The target was a bacterial bifunctional 4-hydroxy-2-oxoglutarate aldolase/2-dehydro-3-deoxy-phosphogluconate aldolase: MTKPEVRARVGEIGIIPAIRVASALDARFAAETLHQAGIPIAEITLTIPGAIELIGELVREFPDMVVGAGTVLDADHAQRCIDAGAMFLTSTGLDLGVVEVAVKSGILVLPGALTPTEIITAWKAGADLVKVFPCSQLGGEHYIRAMKVALPQINLVAAGGVRQHTLAHYIHAGASAVGVGKDLLPNEAIHKRNVTWLQELAHRFVALVRHAREGGESVVTFK

The starting design was a 65-residue minibinder: DKEEKEELKKERRAYLDELVEDGEMDEEKADKIEKKINKKIDESDDSVDYLASRMEMLVVDALKD

The binder's third helix lay across the target's hydrophobic Trp197 and Leu201, with salt bridges to nearby Arg163, Glu200 and Arg204, while its first helix reached the target's His165. Below, residues numbered up to 65 are the binder's, and higher numbers are the target's. All structures and outcomes were computed, and none was checked by experiment. Each trial mutated the incumbent, the best design so far.

## Trial 1: positions 22 and 53

Aspartate 22 was mutated to histidine and serine 53 to threonine. Asp22 had no lasting target contact, whereas Ser53 lay against Trp197 and hydrogen-bonded to it. The variant was predicted to bind far worse and was discarded. It had no reliable placement, so contacts could not explain the loss.

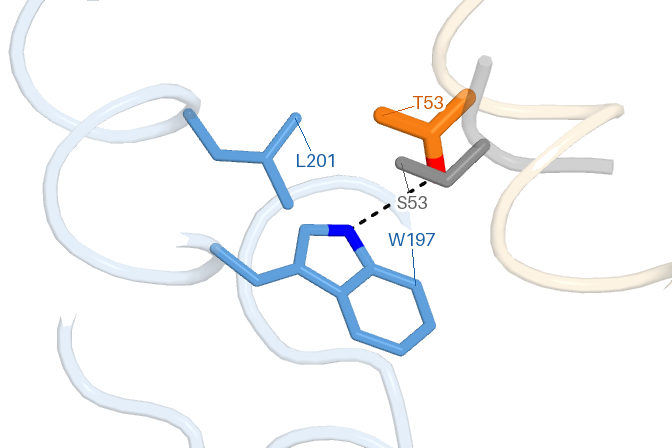
Serine 53 (gray) to threonine (orange), with the target's Trp197 and Leu201 in blue. In every panel, a dashed line is a polar contact in that particular model; the text goes by what most predictions agree on, which may be fewer bonds.

## Trial 2: positions 11, 53 and 60

Glutamate 11 and serine 53 went to glycine, and valine 60 to leucine. Glu11 had grazed Arg163, Ser53 had met Trp197, and Val60 had rested on Gln164 and His165. Predicted binding was far worse, with no clear pose. The glycines may have loosened their helices.

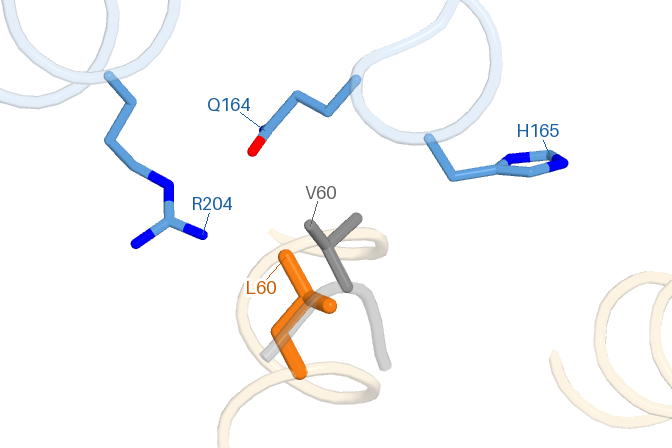
Valine 60 to leucine, beside the target's Gln164 and His165.

## Trial 3: positions 12 and 57

Arginine 12, near the like-charged Arg163, was changed to methionine, and methionine 57, lying on Glu200, Leu201 and Arg204, to phenylalanine. This pair was predicted to bind far worse. The binder sat differently, with Met12 making no steady contact and Phe57 touching only Arg204. Any relief of repulsion apparently failed to offset the lost packing.

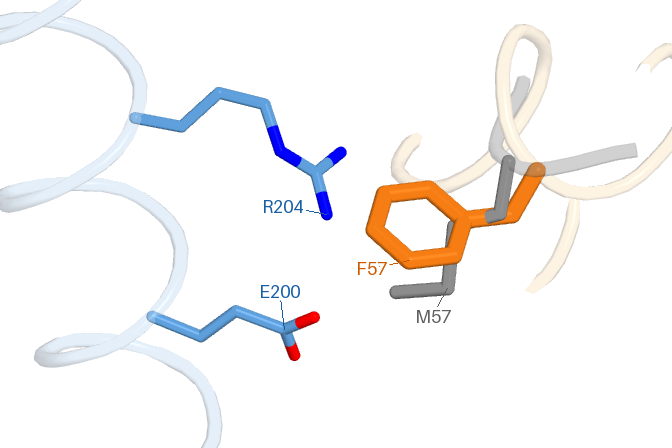
Methionine 57 to phenylalanine, with the target's Glu200 and Arg204.

## Trial 4: positions 22, 53 and 57

This trial combined aspartate 22 to histidine, serine 53 to threonine and methionine 57 to phenylalanine. Asp22 had been free, Ser53 on Trp197, and Met57 on Glu200, Leu201 and Arg204. The variant was predicted to bind worse, leaving the starting design in place. Thr53 added Leu201 and Phe57 added Gln164, gains that did not explain the decline. Still, the loss was smaller than in trial 1, which differed only in lacking Phe57, suggesting that the ring helped in this setting.

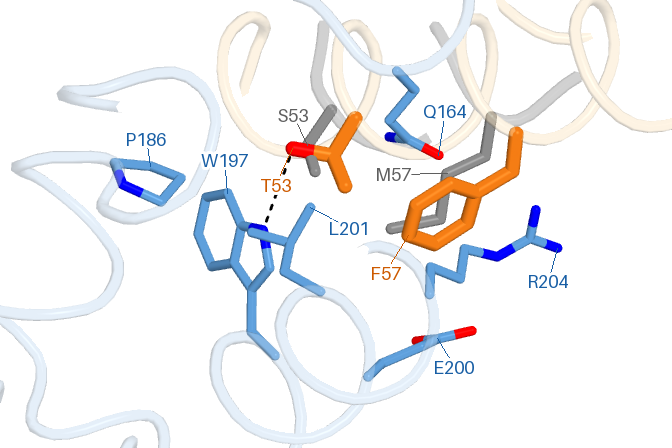
Methionine 57 to phenylalanine and serine 53 to threonine, around the target's Gln164, Trp197 and Leu201.

## Trial 5: positions 50 and 56

Tyrosine 50, which leaned on Trp197, went to asparagine, and glutamate 56, salt-bridged to Arg163, to tyrosine. Far worse binding was predicted, and the placement became uncertain. Removing both aromatic packing and an ion pair was a plausible cause.

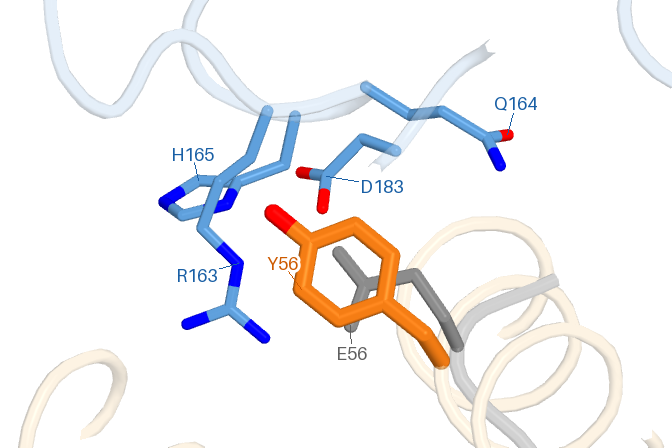
Glutamate 56 to tyrosine, near the target's Arg163 and Asp183.

## Trial 6: positions 50 and 60

The mutations were tyrosine 50 to leucine, at the Trp197 contact, and valine 60 to tyrosine, at Gln164 and His165. The design was predicted to bind far worse and found no dependable pose. Leucine may have covered the indole poorly, or tyrosine may have crowded valine's space.

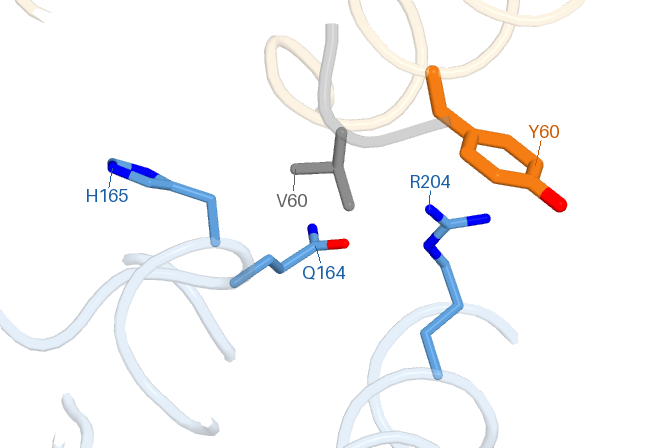
Valine 60 to tyrosine, with the target's Gln164, His165 and Arg204.

## Trial 7: positions 24, 56 and 57

Glutamate 24 was changed to aspartate, glutamate 56 to tryptophan and methionine 57 to tyrosine. Glu24 had brushed His165 and His169, Glu56 had paired with Arg163, and Met57 had covered Leu201 and its neighbors. The prediction was far worse binding, without a trustworthy pose. Adjacent bulky rings and a lost salt bridge may have unseated the third helix.

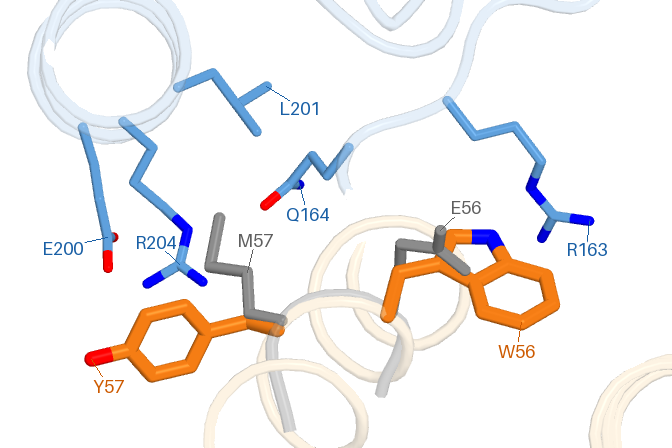
Methionine 57 to tyrosine and glutamate 56 to tryptophan, near the target's Arg163, Leu201 and Arg204.

## Trial 8: positions 19 and 63

Leucine 19 went to histidine and leucine 63 to arginine. Both leucines had touched His165. The variant was predicted to bind far worse and could not be placed with confidence. Polar replacements probably covered the target's histidine ring less effectively.

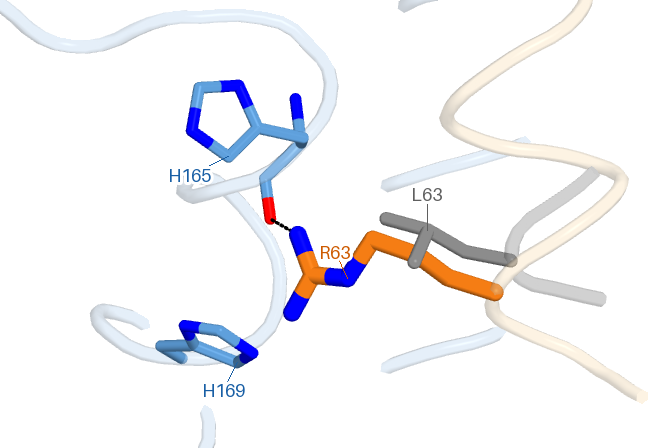
Leucine 63 to arginine, beside the target's His165 and His169.

## Trial 9: positions 19 and 53

Leucine 19, on His165, was mutated to methionine, and serine 53, on Trp197, to isoleucine. Binding was predicted to be far worse, and the pose was unresolved. Isoleucine lacks the hydroxyl for a hydrogen bond to Trp197, which may have contributed.

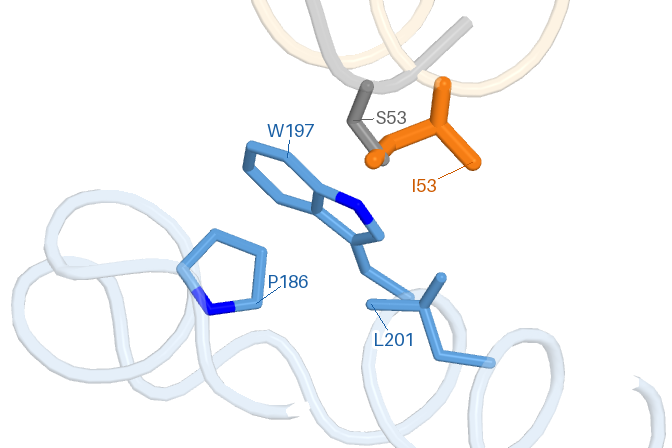
Serine 53 to isoleucine, among the target's Pro186, Trp197 and Leu201.

## Trial 10: positions 19, 56 and 57

Leucine 19 went to phenylalanine, glutamate 56 to lysine and methionine 57 to arginine. Their partners had included His165, Arg163 and Arg204, respectively. The variant was predicted to bind far worse than the starting design, still the incumbent. No firm pose emerged, plausibly because the new positive charges faced the target's arginines.

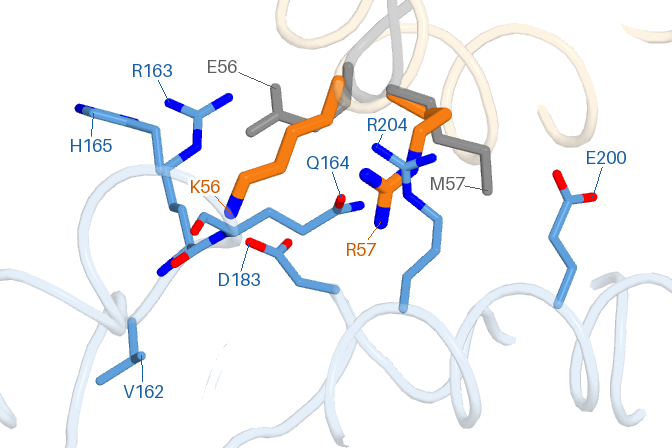
Glutamate 56 to lysine and methionine 57 to arginine, with the target's Arg163, Glu200 and Arg204.

## Trial 11: positions 15, 49 and 57

Tyrosine 15 was changed to isoleucine, aspartate 49 to glutamate and methionine 57 to phenylalanine. Tyr15 had touched Arg163 and hydrogen-bonded to His165, Asp49 had abutted Glu188, and Met57 had lain on Glu200, Leu201 and Arg204. Predicted to bind better, this design became the incumbent.

Ile15 stayed against His165, Glu49 reached Pro186 and hydrogen-bonded to the backbone of Asn187 and Glu188, and Phe57 added Gln164. Elsewhere, Glu56 engaged Gln164 and Glu24 settled on His169, while Leu19 and Leu63 left His165. The longer acid and broader ring probably improved the fit, although no mutation was tested alone.

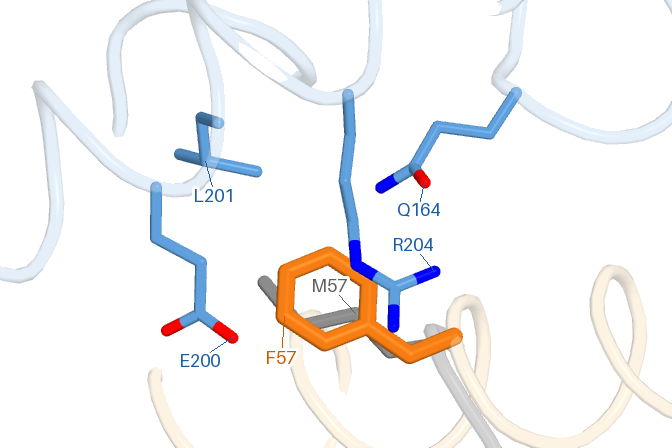
Methionine 57 to phenylalanine, among the target's Gln164, Glu200, Leu201 and Arg204.

## Trial 12: positions 24 and 53

Glutamate 24, hydrogen-bonded to His169, went to aspartate, and serine 53, hydrogen-bonded to Trp197, to threonine. Better binding was predicted, and both mutations were kept. Asp24 only skimmed His169, while Thr53 retained the Trp197 bond and also reached Leu201. Threonine's extra methyl group may have supplied useful packing, but trials 1 and 4 suggested that any benefit depended on the surrounding sequence.

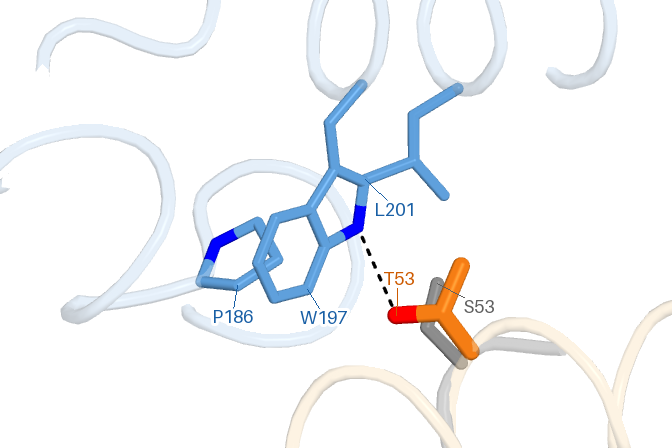
Serine 53 to threonine, with the target's Pro186, Trp197 and Leu201.

## Trial 13: positions 22, 36 and 62

Aspartate 22 was mutated to histidine, lysine 36 to glutamate and alanine 62 to asparagine. Asp22 now lay near the like-charged Glu141, and the others had no persistent target contact. The variant was predicted to bind better and replaced the incumbent. His22 scarcely met Glu141, Glu36 and Asn62 remained unengaged, and Leu19 returned to His165. Relief of repulsion was a plausible reason, though indirect effects of the other mutations could not be excluded.

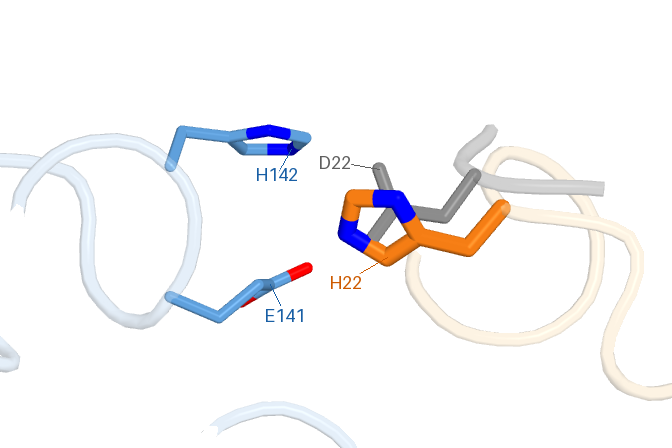
Aspartate 22 to histidine, near the target's Glu141 and His142.

## Trial 14: positions 22 and 47

Histidine 22, grazing Glu141, went to alanine, and serine 47, hydrogen-bonded to Glu188, to glutamate. Predicted binding was worse, so neither was kept. Ala22 made no steady contact, and Glu47 gained a salt bridge to Lys192 but pressed against Glu188. Trading a hydrogen bond for adjacent negative charges probably cost more than the bridge returned.

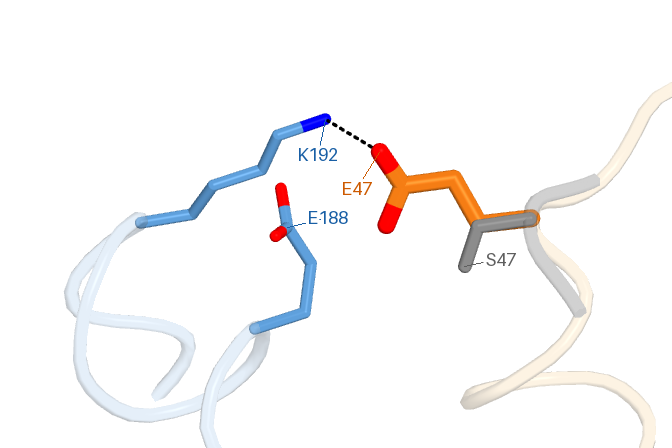
Serine 47 to glutamate, with the target's Glu188 and Lys192.

## Trial 15: positions 49, 56 and 57

Glutamate 49 was changed to alanine, glutamate 56 to arginine and phenylalanine 57 to aspartate. Glu49 had bonded to the backbone of Asn187 and Glu188, Glu56 to that of Gln164 and His165, and Phe57 had covered the patch around Leu201. The variant was predicted to bind far worse, with no credible pose. It had probably lost both backbone anchors while putting a charge on a hydrophobic surface beside Glu200.

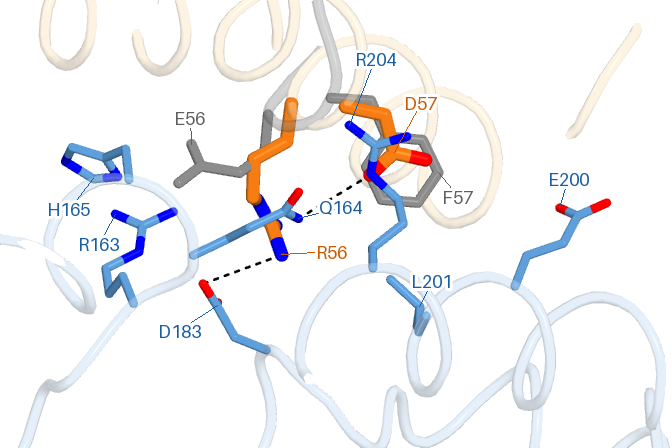
Phenylalanine 57 to aspartate and glutamate 56 to arginine, near the target's Arg163, Gln164, Glu200 and Leu201.

## Trial 16: positions 19 and 50

Leucine 19, against His165, went to lysine, and tyrosine 50, against Trp197, to phenylalanine. Far worse binding was predicted, and the incumbent stood. Phe50 still touched Trp197, but Lys19 hardly reached His165 and His169, and the binder shifted. Thr53 exchanged its packing against Trp197 for contacts with Pro186 and Gln164, Asp24 lost a hydrogen bond to His169, and Phe57 left Glu200. Losing leucine's nonpolar contact seemed the likelier cause, though the mutations were not separated.

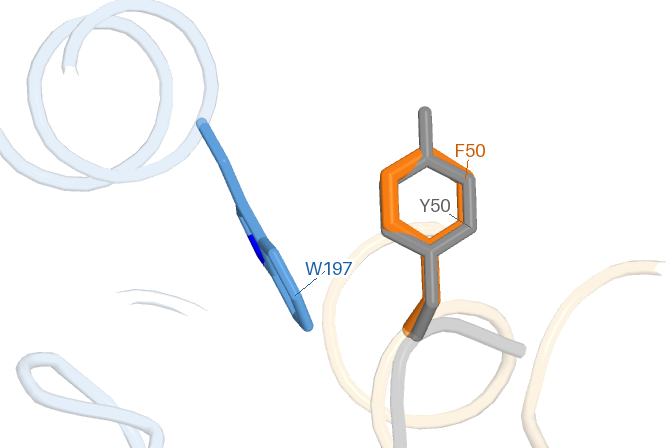
Tyrosine 50 to phenylalanine, beside the target's Trp197.

## What the predictions favored

The best design came from trial 13, carried the mutations of trials 11 and 12 as well, and was predicted to bind far better than the start, with a confidently modelled interface: DKEEKEELKKERRAILDELVEHGDMDEEKADKIEKEINKKIDESDDSVEYLATRMEFLVVDNLKD

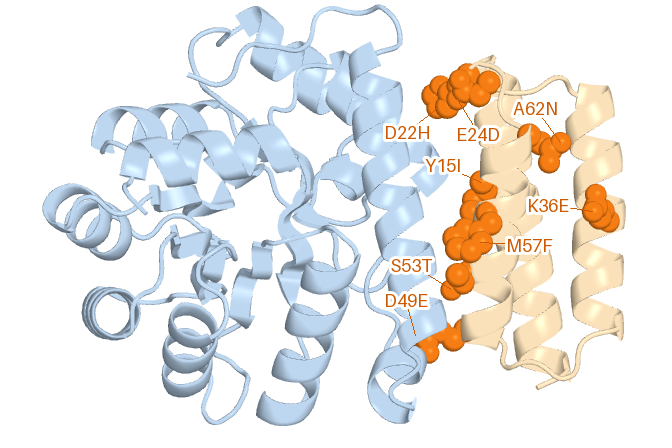
The final complex, with the target pale blue, the binder pale orange and side chains that differ from the start as orange spheres.

The predictions favored an interface carried by the binder's third helix. At its center, Tyr50 lay on the target's Trp197, a small hydroxyl-bearing residue at 53 hydrogen-bonded to that tryptophan, Phe57 covered Leu201 and its neighbors, and compact Val60 met Gln164 and His165. Glutamates at 49 and 56 reached the target's backbone, while Arg54 and Asp61 paired with Glu200 and Arg204. At the edges, aliphatic residues at 15 and 19 covered His165, Glu11 paired with Arg163, and Asp24 and Ser47 hydrogen-bonded to His169 and Glu188.

The predictions disfavored variants with a charge at 19 or 57, a basic or aromatic residue at 56, extra bulk at 60, no hydroxyl at 53, a replacement for Tyr50, or an acid at 47. Because the mutations came in groups, these preferences applied to combinations: His22, Thr53 and Phe57 together worsened the starting design's predicted binding, yet all three belonged to the best one.